Engineer: What surface does the antibody Fv cover on this target, a SUKH-4 family immunity protein from Cryptosporangium?

Target sequence: MPLTDTDIAAALADVLDGDLTLPYPGDWGIGPDGNGRTRVAVDPGLSSIVVDRADGTVLLVGPDGEESVINSSPDTLAEFAGRYSAALGAAAVPDEQDEADEYWESLGEELLERFRGIDPVAVEDAESFWSVAVEELGYGMHAPG

Starting VH and VL: VH: QVQLQESGPGLVAPSQSLSITCTVSGFSFTIFGVNWVRQPPGKGLEWLGMINLFGITAYNSALKSRLSISKDNSKSQVFLKMNSLHTDDTARYYCARITSGKRNYWGQGTTLTVSS VL: DIVLTQSPASLSASVGETVTITCRASGNINNRLAWYQQKQGKSPQLLVYSASNLADGVPSRFSGSGSGTQYSLKINSLQPEDFGSYYCQHIRASQNTFGGGTKLEIK

Analyst: It covers acidic helices around Asp101, Glu105, Glu135 and Glu136, with nonpolar footholds at Pro23, Phe129, Tyr139 and Met141. All structures and binding effects here come from computation, and none is measured in a laboratory. Numbering runs sequentially along each chain, without an antibody scheme. Binder residues carry VH or VL, and all others are the target's. Each trial is compared with the reference, the best design so far.

Engineer: The first trial is VH Phe29Trp, in CDR-H1, where the phenylalanine has no steady target contact. How does it fare?

Analyst: It is predicted to be beneficial and becomes the reference. The tryptophan makes no steady contact either, and VH Phe54 loses Leu22, so the contacts leave the gain unexplained.

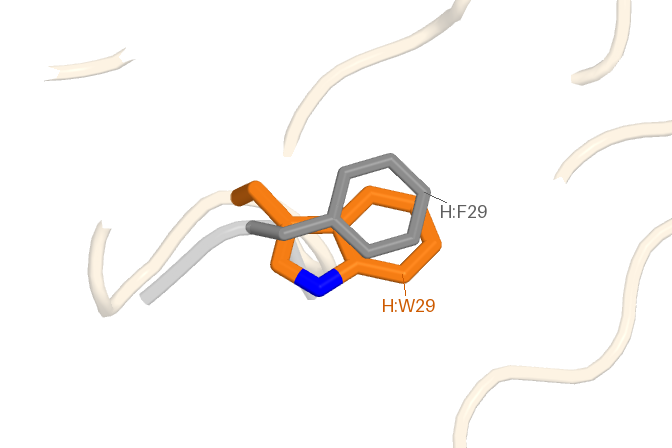
VH Phe29Trp, with no target residue near enough to draw; close-ups show the old side chain gray, the new one orange and target residues blue. Dashes in these pictures mark polar contacts in a single prediction; the text goes by what most predictions agree on, which may be fewer bonds.

Engineer: What about VH Phe27Trp? That CDR-H1 ring lies against the strand residues Leu60, Gly62, Glu66 and Ser68.

Analyst: The change is predicted to be neutral, so the reference stays. Tryptophan keeps Leu60 and Glu66, while VH Arg103 loses a salt bridge to Glu127. Extra bulk apparently adds nothing here.

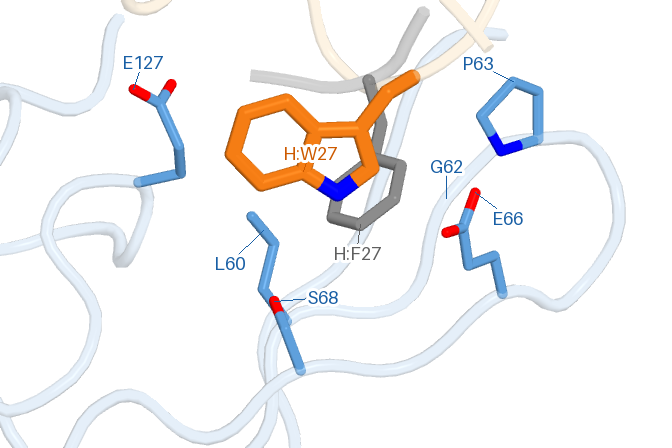
VH Phe27Trp with Leu60, Gly62, Glu66, Ser68 and Glu127.

Engineer: In the same loop, VH Phe32 rests on Glu136. What does VH Phe32Leu do?

Analyst: It scores below the reference and is dropped. Leucine touches both Val132 and Glu136, so reaching more of this helix does not ensure a gain. The contacts offer no clear cause.

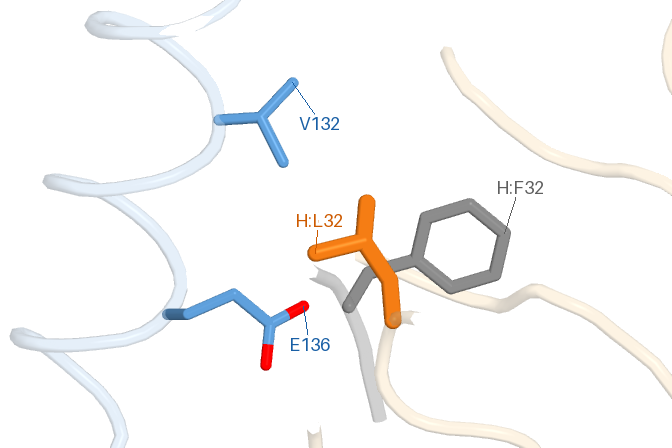
VH Phe32Leu beside Val132 and Glu136.

Engineer: Suppose VH Phe27Leu replaces the ring on the strands, while VH Ser100Phe replaces a CDR-H3 serine that grazes Tyr139?

Analyst: The pair is predicted to be tolerated, without a gain, and is not kept. VH Leu27 holds Leu60 and Ser68, and VH Phe100 lies against Tyr139 and adds a backbone hydrogen bond to it. The effects could cancel, or both could be small.

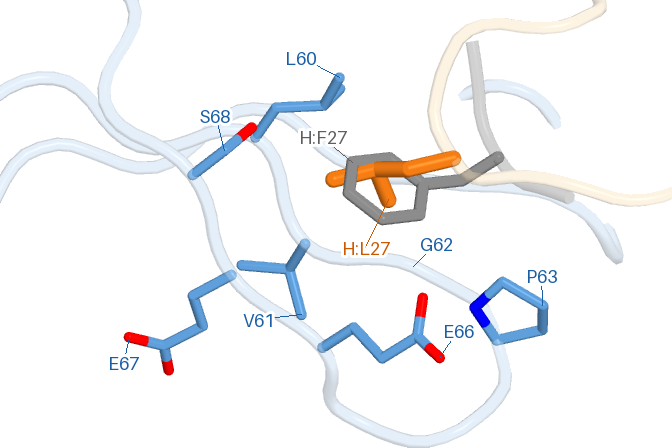
VH Phe27Leu near Leu60, Gly62, Glu66 and Ser68.

Engineer: Within CDR-H3, VH Arg97 forms a salt bridge with Glu135, which VH Gly101 only brushes. How do VH Arg97Lys and VH Gly101Arg do together?

Analyst: They score level with the reference, which stands. The lysine has no steady partner, and the new arginine rests on Glu135. VL Arg32 gains a salt bridge to Glu102, while VH Arg103 leaves Glu127. Adding positive charge seems merely to trade contacts here.

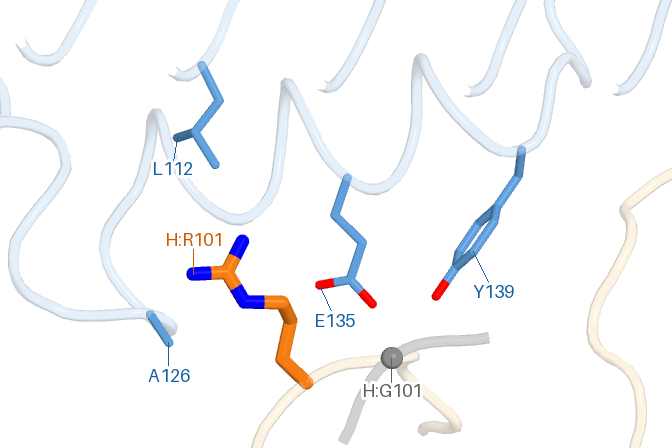
VH Gly101Arg with Leu112, Ala126, Glu135 and Tyr139.

Engineer: VH Phe54, in CDR-H2, contacts Thr21 and His142, and VL Asn30, in CDR-L1, hydrogen-bonds to Glu102. What comes of VH Phe54Val with VL Asn30Arg?

Analyst: A large predicted loss, and both are discarded. The arginine forms a salt bridge with Glu102 and VH Leu53 gains Glu136, but valine scarcely reaches Leu22. Losing the ring's broad surface is a plausible cause, though the changes are not separated.

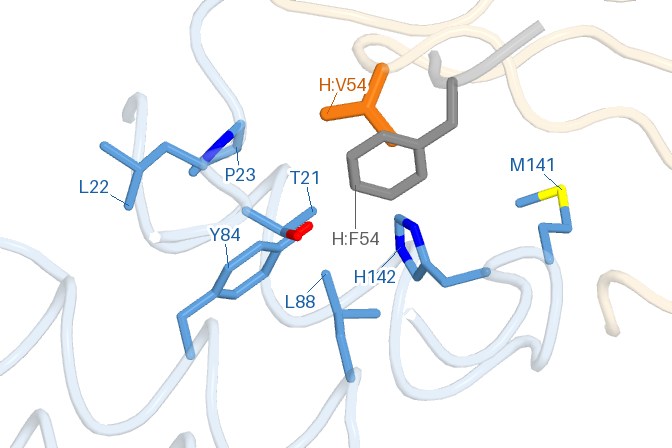
VH Phe54Val among Thr21, Leu22, Pro23, Tyr84 and His142.

Engineer: And VH Thr30Ile with VH Asn52Met? The CDR-H1 threonine skims Pro25, Asp43 and Leu46, and the CDR-H2 asparagine sits on Met141.

Analyst: That combination is computed to be strongly unfavorable and is set aside. Methionine spreads across Glu136, Tyr139 and Met141, but isoleucine finds no steady contact. The binder shifts, with VH Leu53 bonding to Glu136 and VH Phe54 meeting Pro23, while VH Phe27 loses Leu60, Gly62 and Glu66. Leaving those strands may cost more than the new contacts return.

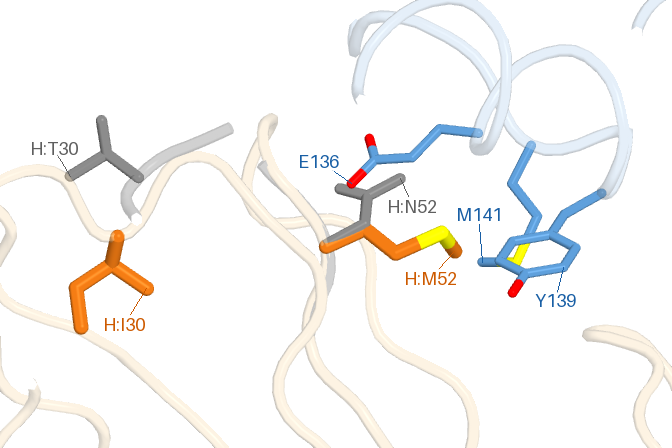
VH Asn52Met and VH Thr30Ile, with the old binder laid onto the new pose and Glu136, Tyr139 and Met141 drawn.

Engineer: What if VH Phe54Asn alone replaces the ring that touches Thr21 and His142?

Analyst: It is predicted to be deleterious, so phenylalanine stays. Asparagine makes only glancing contact with His142. As with valine, a short side chain probably cannot fill the space between these target loops.

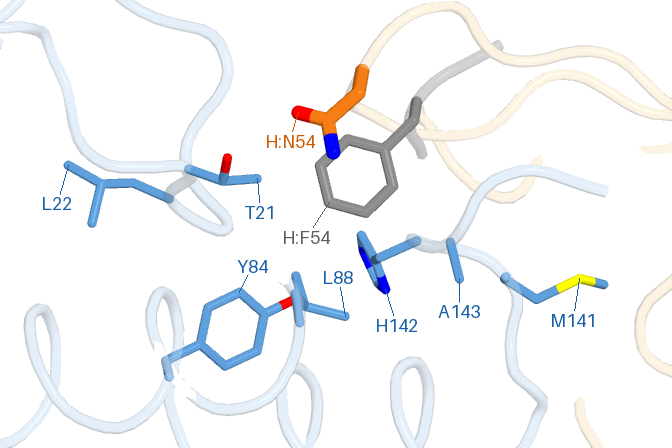
VH Phe54Asn near Thr21, Leu22, Met141 and His142.

Engineer: Take VH Phe54Tyr at that same site, together with VL Arg92Tyr. The CDR-L3 arginine forms salt bridges with Asp98 and Asp101.

Analyst: This trial scores below the reference and is not adopted. VH Tyr54 hydrogen-bonds to the Leu22 backbone and contacts Ala143 and Pro144, and VL Ile91 gains Tyr139. VL Tyr92 still touches Asp101, but an uncharged ring cannot form salt bridges, which may account for the loss.

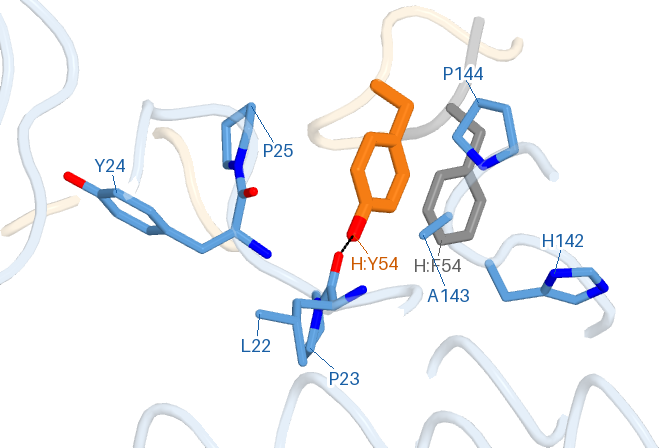
VH Phe54Tyr with Leu22, Pro23, His142, Ala143 and Pro144.

Engineer: VH Ser28, in CDR-H1, hardly touches Leu60, and VH Ile56, in CDR-H2, lies on His142 and Ala143. What is the result of VH Ser28Tyr plus VH Ile56Asn?

Analyst: A predicted gain, and both enter the reference. The tyrosine settles on Leu60, and the asparagine contacts Met141. A ring should cover leucine better than serine can, but neither change can be credited alone.

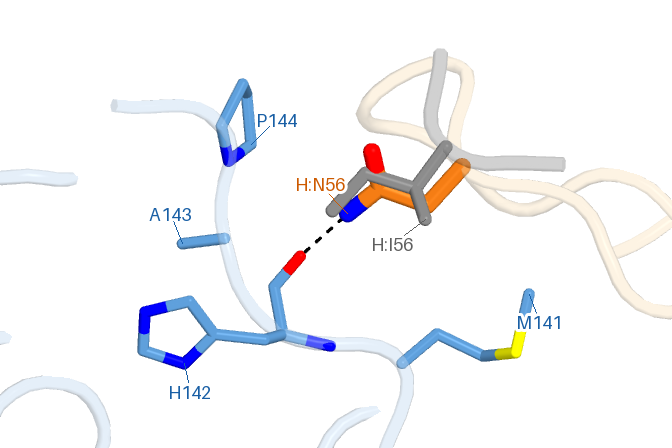
VH Ile56Asn beside Met141, His142, Ala143 and Pro144.

Engineer: In this reference, VH Phe32 only grazes Val132 and Glu136. How about VH Phe32Pro?

Analyst: It is predicted to be advantageous and is carried forward. Proline touches the same residues just as lightly, but the pose moves. VH Tyr28 gains Val61, Gly62 and a hydrogen bond to the Leu60 backbone, while VH Phe27 gives up Leu60, Gly62 and Glu66. Since leucine here gave a predicted loss, proline's restraint on the loop is a likelier reason than simply removing the phenyl ring.

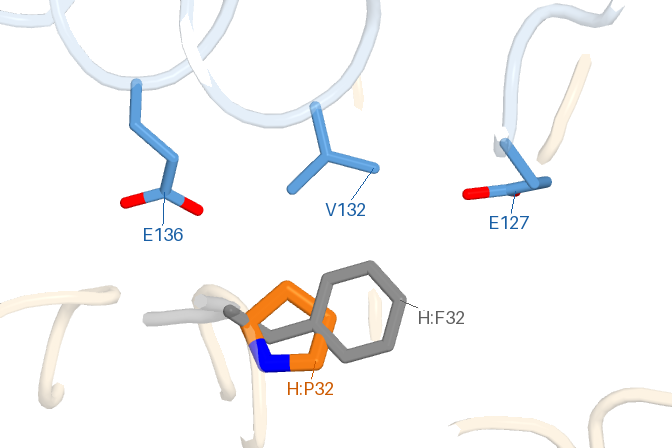
VH Phe32Pro with Glu127, Val132 and Glu136.

Engineer: VH Phe54 now lies against Pro23 and Tyr84. What does VH Phe54Tyr do by itself?

Analyst: It is computed to be neutral, leaving the reference unchanged. Tyrosine hydrogen-bonds to Tyr84 and the Leu137 backbone and touches Glu136 and His142. However, VH Tyr28 loses Pro63, and VL Ser94 loses its bond to Asp101. Either ring seems to suit this site, which casts suspicion on VL Arg92Tyr in the earlier pair, although the reference was different then.

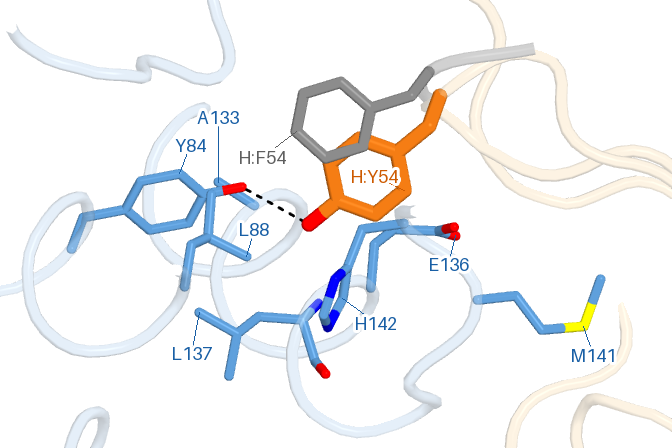
VH Phe54Tyr with Tyr84, Glu136, Leu137 and His142.

Engineer: In CDR-L1, VL Arg32 rests on Glu105 and forms a salt bridge with it. How does VL Arg32Lys compare?

Analyst: It scores about the same, and arginine is retained. Lysine pairs with Glu109 instead, suggesting that this acidic helix accepts either positive side chain.

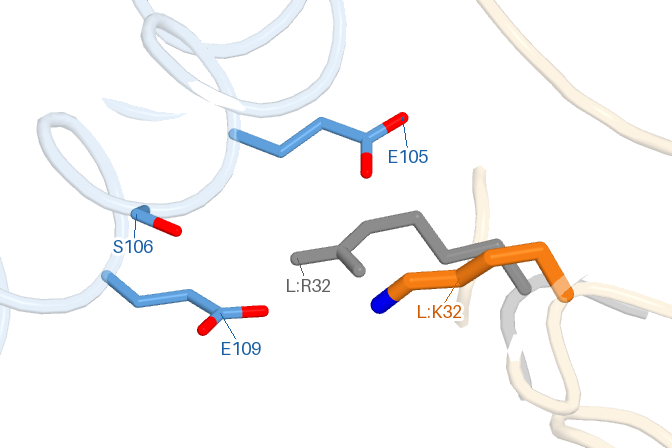
VL Arg32Lys beside Glu105, Ser106 and Glu109.

Engineer: VH Asn52 now hydrogen-bonds to the Met141 backbone, and VH Arg103, in CDR-H3, lies on Ala126 and Glu127. What happens with VH Asn52Ile and VH Arg103Tyr?

Analyst: The pair scores above the reference and replaces it. Isoleucine covers Glu136, Tyr139 and Met141, and tyrosine keeps the arginine's neighbors. VH Met50 gains Tyr139, VH Leu53 gains Val132, and VH Ser100 makes a backbone hydrogen bond to Glu135. Meanwhile VH Trp29 loses Pro25 and Val132, and VH Arg97 loses its bridge to Glu135. Better nonpolar packing may help, but methionine reached the same residues as this isoleucine in a strongly unfavorable pair, so those contacts alone cannot explain it.

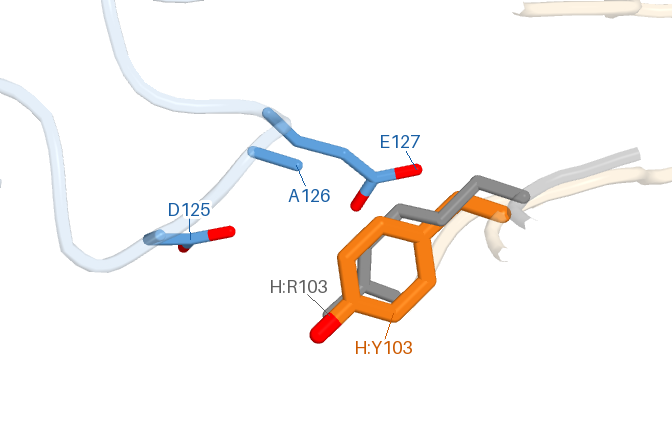
VH Arg103Tyr with Asp125, Ala126 and Glu127.

Engineer: Which design is best overall?

Analyst: This one, which scores far above the start and has a confidently predicted interface. VL is unchanged, and VH carries Ser28Tyr, Phe29Trp, Phe32Pro, Asn52Ile, Ile56Asn and Arg103Tyr.

Final VH and VL: VH: QVQLQESGPGLVAPSQSLSITCTVSGFYWTIPGVNWVRQPPGKGLEWLGMIILFGNTAYNSALKSRLSISKDNSKSQVFLKMNSLHTDDTARYYCARITSGKYNYWGQGTTLTVSS VL: DIVLTQSPASLSASVGETVTITCRASGNINNRLAWYQQKQGKSPQLLVYSASNLADGVPSRFSGSGSGTQYSLKINSLQPEDFGSYYCQHIRASQNTFGGGTKLEIK

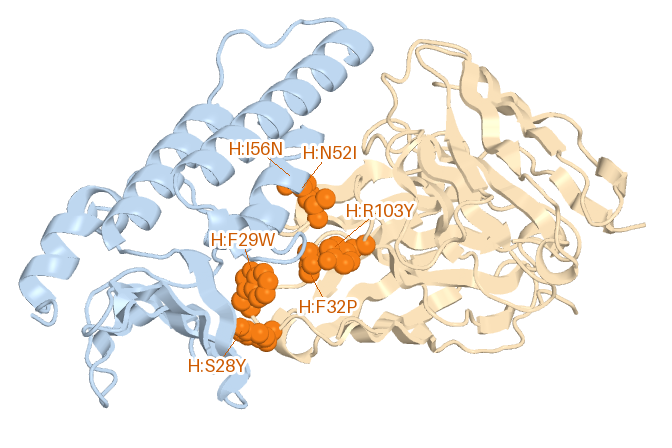
The whole final complex, with the target pale blue, the binder pale orange and side chains that differ from the start as orange spheres.

Engineer: So what does this target want from a binder?

Analyst: The predictions favor large rings on its nonpolar patches. VH Tyr28 covers the strands around Leu60 and hydrogen-bonds to them, VH Trp29 ends up against Tyr24, Leu60 and Phe129, and VH Phe54 meets Leu22, Pro23, Tyr84 and Leu88. Proline at VH position 32 probably helps seat CDR-H1.

Around Tyr139 and Met141, the favored design packs VH Met50 and VH Ile52, with VH Asn56 bonding to the Met141 backbone, while VH Tyr103 covers Ala126 and Glu127. Several of these arrived in pairs, so their individual worth is uncertain.

The acidic face is met by hydrogen bonds from VH Gly33 to Glu136 and VH Ser100 to Glu135, and by positive charge at VL positions 32 and 92, near Asp101, Glu105 and Glu109. The predictions argue against short side chains at VH position 54, leucine at VH position 32, the pairing of VH Thr30Ile with VH Asn52Met and, less certainly, removing the charge of VL Arg92.